# Changing a minibinder against a leucine-rich repeat protein

The surface this binder covers lies near the end of the target chain: a short strand with an exposed backbone edge, flanked by loops that mix hydrophobic and polar side chains. The target is a leucine-rich repeat protein from Flavobacterium psychrophilum, possibly just one domain of it.

Target sequence: MKKLLFLILIPFLGIAQDFTANRINYTITSSTAPFTVKVARNANFTGAAEIPETVAYNSENYAVTAIGESAFEHCNNLTSVTIPNSVTTIGDYFFSDCTG

The starting minibinder, 89 residues long: SEQEREALAYLASFREAVRSGGSSEPVVVDVPKLARLSRRLRRIFYRFFERLLEIKARARRRSPDGEFDEETLRELERAIADAEREVLQ

All structures and binding outcomes here come from a prediction model, not from measurement. Each variant is built on the best design so far, the incumbent, and its changes carry forward only if it takes over.

1. Following the changes of valine 31 to methionine and lysine 56 to glycine, predicted binding is reduced. In the binder's second helix, Met31 keeps the old contacts and adds target Val81 and Phe95. In the third, Gly56 gives up a hydrogen bond to target Asn85, which may outweigh the added packing.

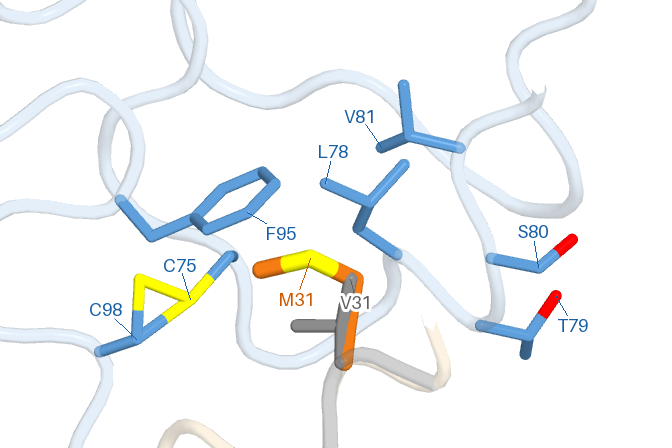
Valine 31 to methionine near target Leu78, Val81 and Phe95, with the old side chain gray, the new one orange and target residues blue. Only one of the repeated predictions is pictured each time, with dashes for its possible hydrogen bonds; the discussion ignores those that don't recur across predictions.

2. The variant with valine 27 to glycine and valine 28 to lysine shows weaker predicted binding. On the binder's strand, Gly27 retains the backbone bond to target Ile83, while position 28 shifts from target Thr82 to Ser80. Flexible glycine may make the strand less stable.

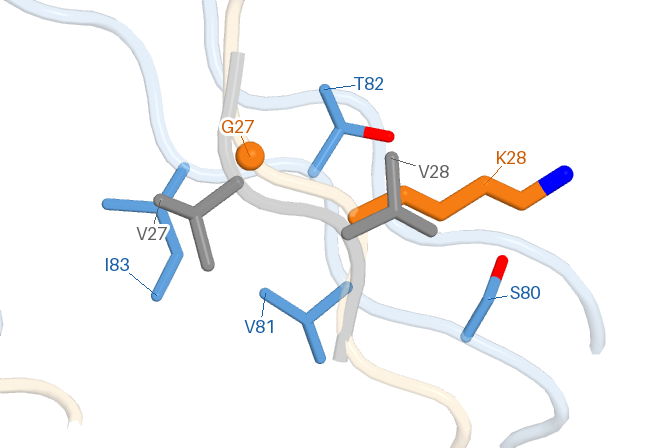
Valine 27 to glycine and valine 28 to lysine, beside target Ser80 through Ile83.

3. Against the incumbent, valine 29 to tyrosine is predicted to lose heavily on binding. This strand residue still pairs with target Val81 and touches Phe95, but no longer rests against Ile83. The ring is probably too large for the space valine fills.

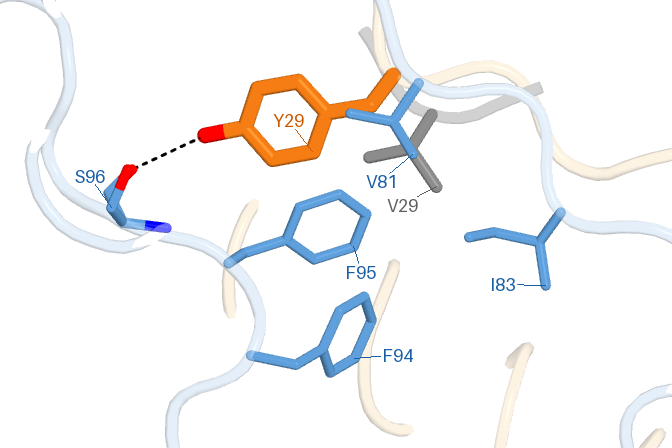
Valine 29 to tyrosine, with target Val81, Ile83 and Phe95.

4. When introduced into this binder, leucine 34 to serine and phenylalanine 49 to valine impair modelled binding. Leu34, in the second helix, leans on target Phe95, whereas the small, polar serine finds no lasting partner. Position 49 only grazes the target either way, so the lost leucine is the likelier cause.

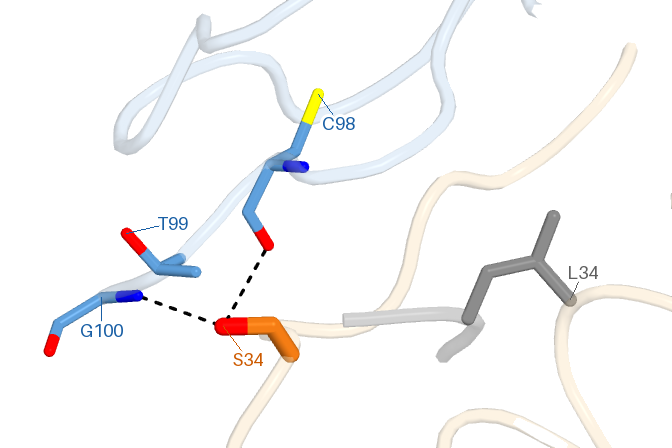
Leucine 34 to serine near target Cys98, Thr99 and Gly100, with the old binder overlaid on the new pose.

5. Given aspartate 30 to leucine, the model expects essentially unaltered binding. This strand position brushes target Thr79 before the change, and Ser80 as well afterward. A new hydrogen bond from binder Arg60 to the backbone of target Asn85 brings no evident gain.

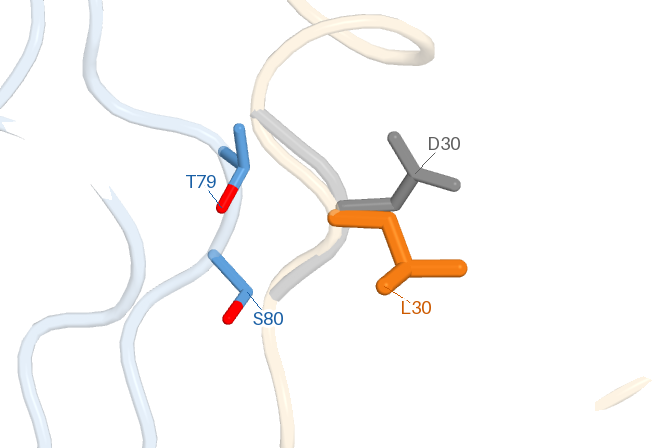
Aspartate 30 to leucine, beside target Thr79 and Ser80.

6. It seems that aspartate 30 to threonine with glutamate 50 to phenylalanine is unfavorable to predicted binding. Position 30 stays peripheral. In the third helix, Phe50 still lies against target Ile90 but cannot hydrogen-bond to its backbone as glutamate does, a plausible source of the loss.

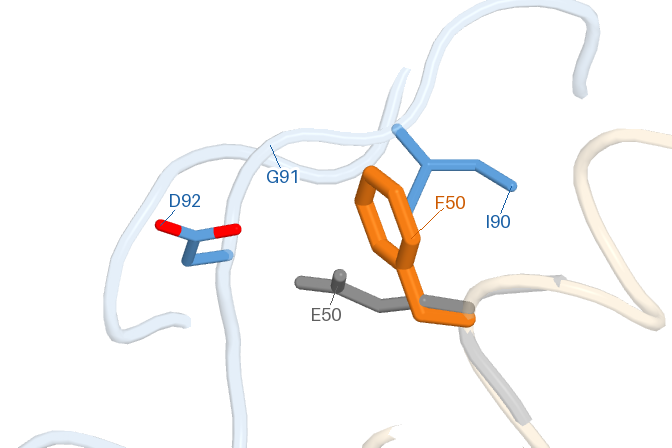
Glutamate 50 to phenylalanine near target Ile90 through Asp92, with the old binder overlaid on the new pose.

7. Following phenylalanine 49 to tyrosine and glutamate 50 to valine, computed binding is reduced. Tyr49 gains contact with target Phe95, but Val50 hardly reaches target Ile90 and loses the backbone bond. Suspicion again falls on position 50, though neither change is isolated.

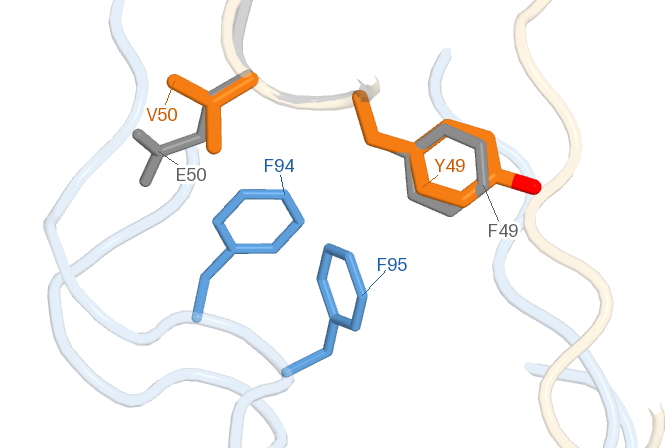
Phenylalanine 49 to tyrosine and glutamate 50 to valine near target Phe94 and Phe95, with the old binder overlaid on the new pose.

8. The variant with valine 28 to leucine and valine 29 to serine shows greatly reduced predicted binding. The model cannot place the binder reliably, so there are no new contacts to read. Removing Val29's hydrophobic contact with target Ile83 and Phe95 may be responsible.

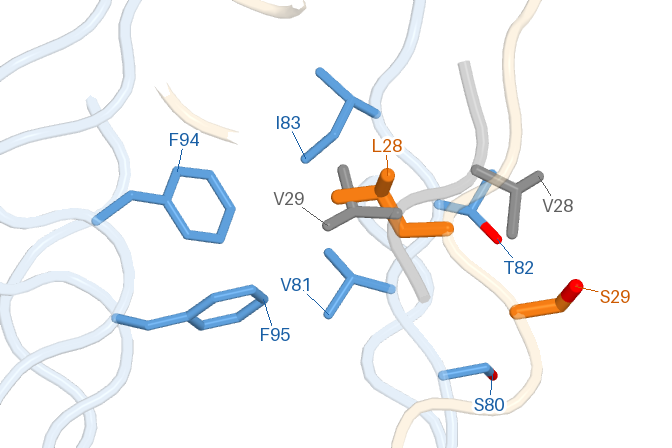
Valine 28 to leucine and valine 29 to serine, with target Ser80 through Ile83, Phe94 and Phe95.

9. Against the incumbent, glutamate 50 to tyrosine likely ties on predicted binding. Tyrosine keeps the packing against target Ile90 and moves the backbone hydrogen bond to neighboring Gly91. Set beside phenylalanine and valine, this suggests that a polar tip matters more here than a charge.

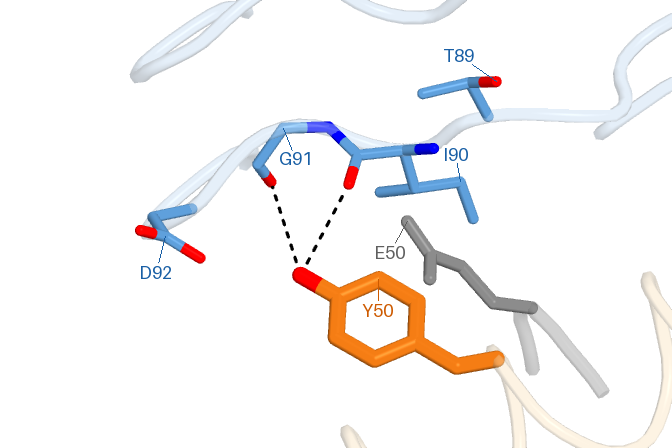
Glutamate 50 to tyrosine, beside target Thr89 through Asp92.

10. When introduced together, proline 32 to arginine and tyrosine 46 to arginine improve predicted binding. Arg32 touches target Thr79, as proline does. In the third helix, Arg46 trades packing on target Phe95 for a salt bridge with Asp92, and binder Arg60 bonds to the backbone of target Asn85. The charge pair is a plausible explanation, and both changes carry forward.

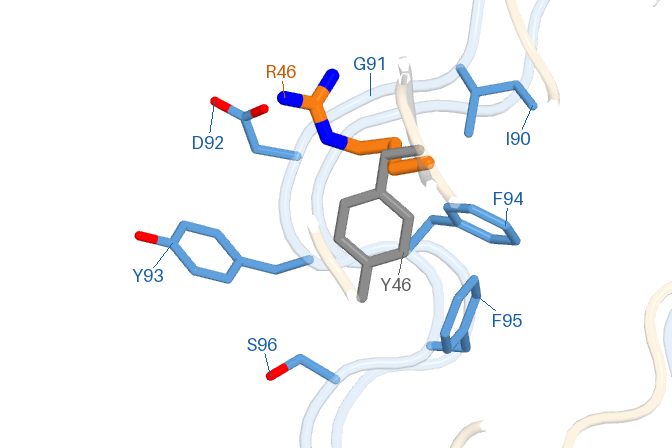
Tyrosine 46 to arginine, with target Ile90, Asp92 and Phe95.

11. Given valine 27 to isoleucine and arginine 42 to glutamine, the model expects improved binding. Ile27 preserves the backbone bond to target Ile83, while Gln42 in the third helix settles against target Phe95, which arginine only skims. Binder Val29 also gains packing on target Val81, and binder Arg46 a bond to the backbone of target Ile90. Either change could be responsible, and both are kept.

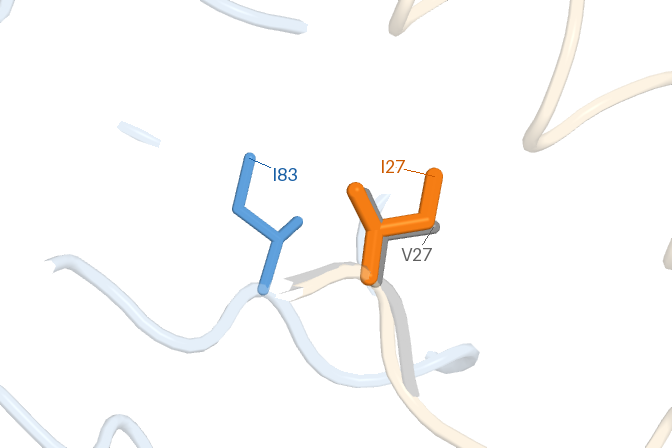
Valine 27 to isoleucine, beside target Ile83.

12. It seems that aspartate 30 to methionine is strongly unfavorable to predicted binding. Like leucine earlier, methionine merely brushes target Thr79 and Ser80. Binder Val29 loses its packing on target Val81, and binder Arg32 gains a backbone bond to target Thr79. These small shifts do not explain so large a drop.

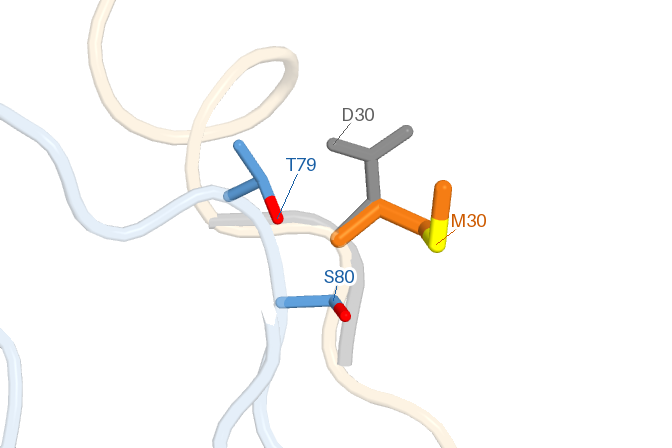
Aspartate 30 to methionine, beside target Thr79 and Ser80.

13. Following valine 29 to serine and alanine 35 to leucine, predicted binding falls sharply. Ser29 keeps its backbone bond but loses the packing on target Val81 and Ile83. In the second helix, Leu35 exchanges target Cys98 for Asn76, Phe95 and Asp97. New contacts here and elsewhere apparently cannot replace the valine.

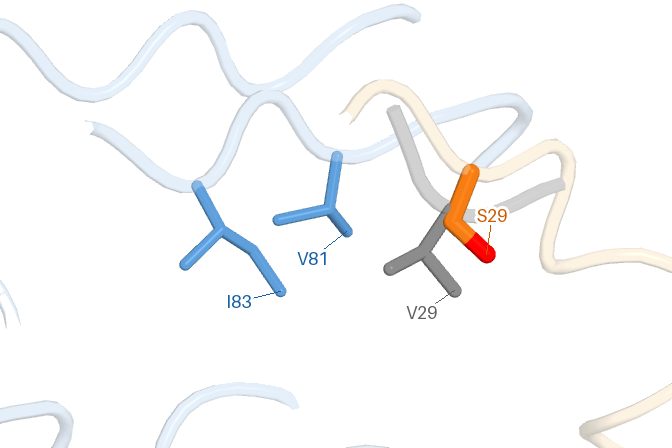
Valine 29 to serine, with target Val81 and Ile83.

14. The variant with serine 24 to tyrosine and lysine 56 to isoleucine shows reduced modelled binding. Loop position 24 holds target Asn85 through its backbone with either side chain. Ile56 touches that asparagine but cannot hydrogen-bond to it as lysine does, which may account for the decline.

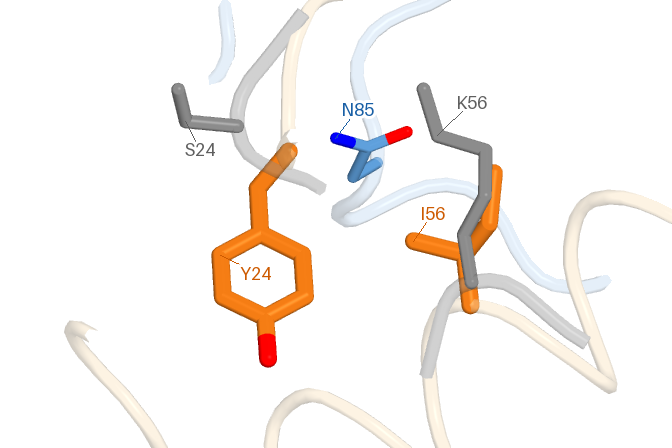
Serine 24 to tyrosine and lysine 56 to isoleucine, with target Asn85.

15. Against the incumbent, serine 24 to glycine is predicted to roughly tie on binding. The bond to target Asn85 survives, as expected for a contact made by the binder's backbone.

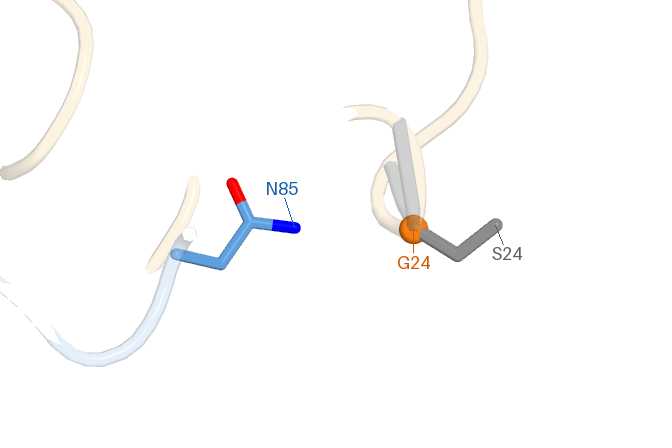
Serine 24 to glycine, beside target Asn85.

16. When introduced into this binder, arginine 46 to tryptophan has little effect on predicted binding. The ring spreads over target Ile90, Gly91, Asp92, Phe94 and Phe95 and bonds to the Gly91 backbone. The salt bridge disappears, along with both bonds to the target's Ile90 backbone and some packing by binder Val29 and Gln42. Gains and losses seem to cancel, and arginine stays.

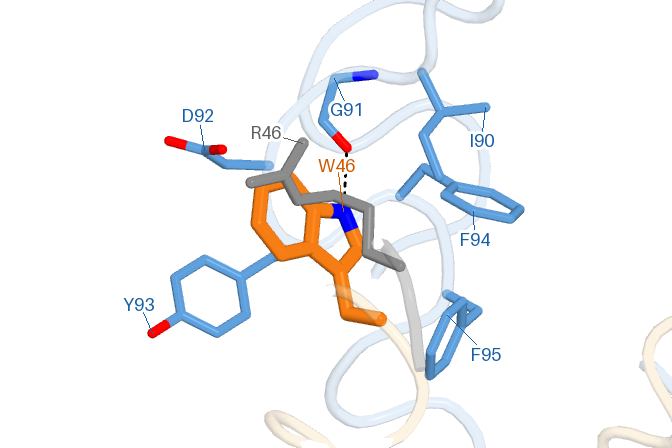
Arginine 46 to tryptophan, with target Ile90 through Phe95.

17. Given glutamate 54 to glutamine, the model expects improved binding. Glutamate at this third-helix position has no stable contact, whereas glutamine lies against target Thr88 and hydrogen-bonds to its backbone. An amide can donate a hydrogen bond where a carboxylate cannot, which probably explains the gain. Binder Arg46 also reaches target Phe94, and this variant becomes the incumbent.

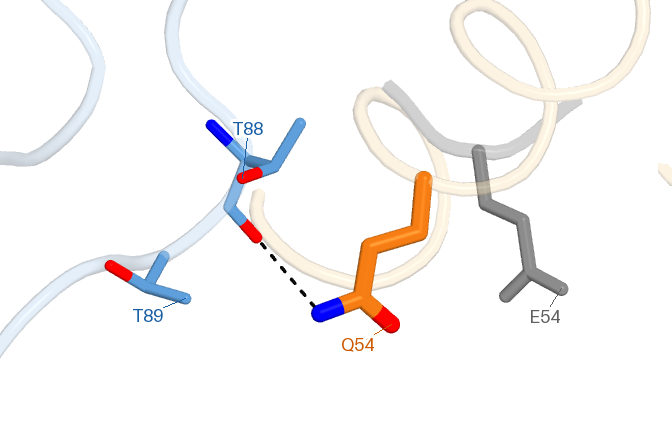
Glutamate 54 to glutamine, beside target Thr88 and Thr89.

18. It seems that aspartate 30 to proline with leucine 88 to alanine is inconsequential for predicted binding. Position 30 still only grazes target Thr79, and binder position 88, in the fourth helix, has no lasting target contact either way. Nearby contacts rearrange without a net benefit.

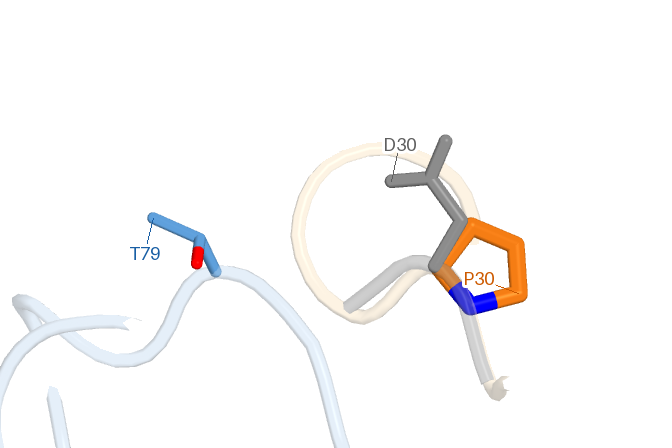
Aspartate 30 to proline, beside target Thr79.

19. Following glutamate 25 to leucine and valine 31 to leucine, predicted binding is reduced. Loop position 25 remains marginal. Leu31 adds target Phe95, but binder Pro26 and Arg32 lose their packing on target Thr82 and Thr79, respectively. The larger side chain may be displacing its neighbors.

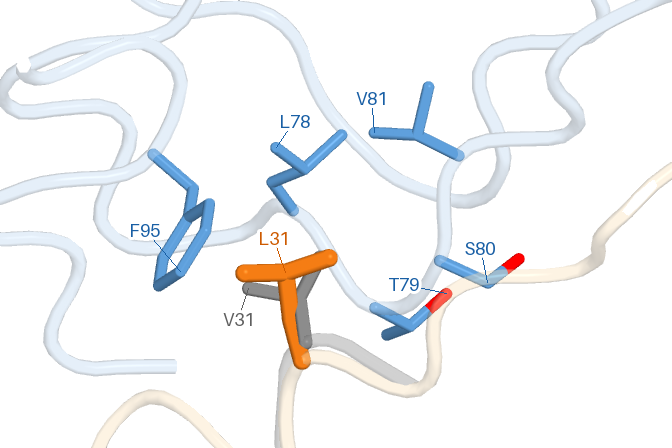
Valine 31 to leucine, with target Leu78 through Val81 and Phe95.

The best design is variant 17, whose predicted binding is far better than the starting design's, with a confidently modelled interface. It carries valine 27 to isoleucine, proline 32 to arginine, arginine 42 to glutamine, tyrosine 46 to arginine and glutamate 54 to glutamine.

Final sequence: SEQEREALAYLASFREAVRSGGSSEPIVVDVRKLARLSRRLQRIFRRFFERLLQIKARARRRSPDGEFDEETLRELERAIADAEREVLQ

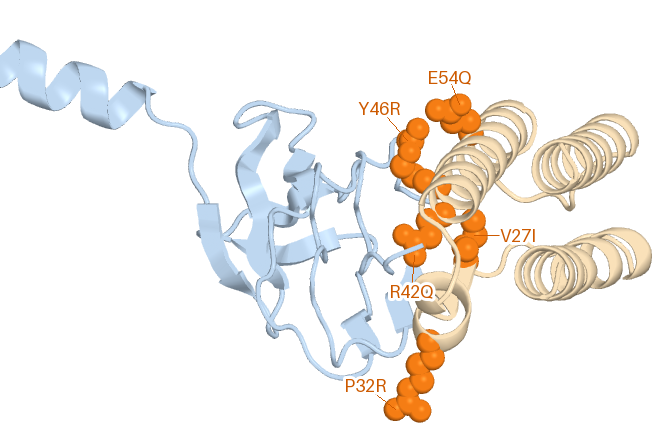
The whole final complex, with the target pale blue, the binder pale orange and side chains that differ from the start as orange spheres.

The predictions favor a binder that pairs with the target's exposed edge, using the backbone at positions 27, 29 and 31 to hold target Ile83, Val81 and Thr79. Beta-branched hydrophobic residues suit these positions, above all valine at 29. Beside them, binder Leu34 and Gln42 cover target Phe95, and binder Leu53 covers target Ile83, Val87 and Ile90.

Along the third helix, the predictions favor side chains that both pack and hydrogen-bond. That means arginine at 46 facing target Asp92, with tryptophan about as good, glutamate or tyrosine at 50 reaching the target backbone, and glutamine at 54 for target Thr88.

They disfavor serine or tyrosine at binder position 29 and, for unclear reasons, methionine at 30. Paired changes argue less firmly against glycine at 27, larger residues at 31, serine at 34, and side chains that cannot hydrogen-bond at 50 or 56. Extra hydrophobic contact alone is no reliable route to better predicted binding.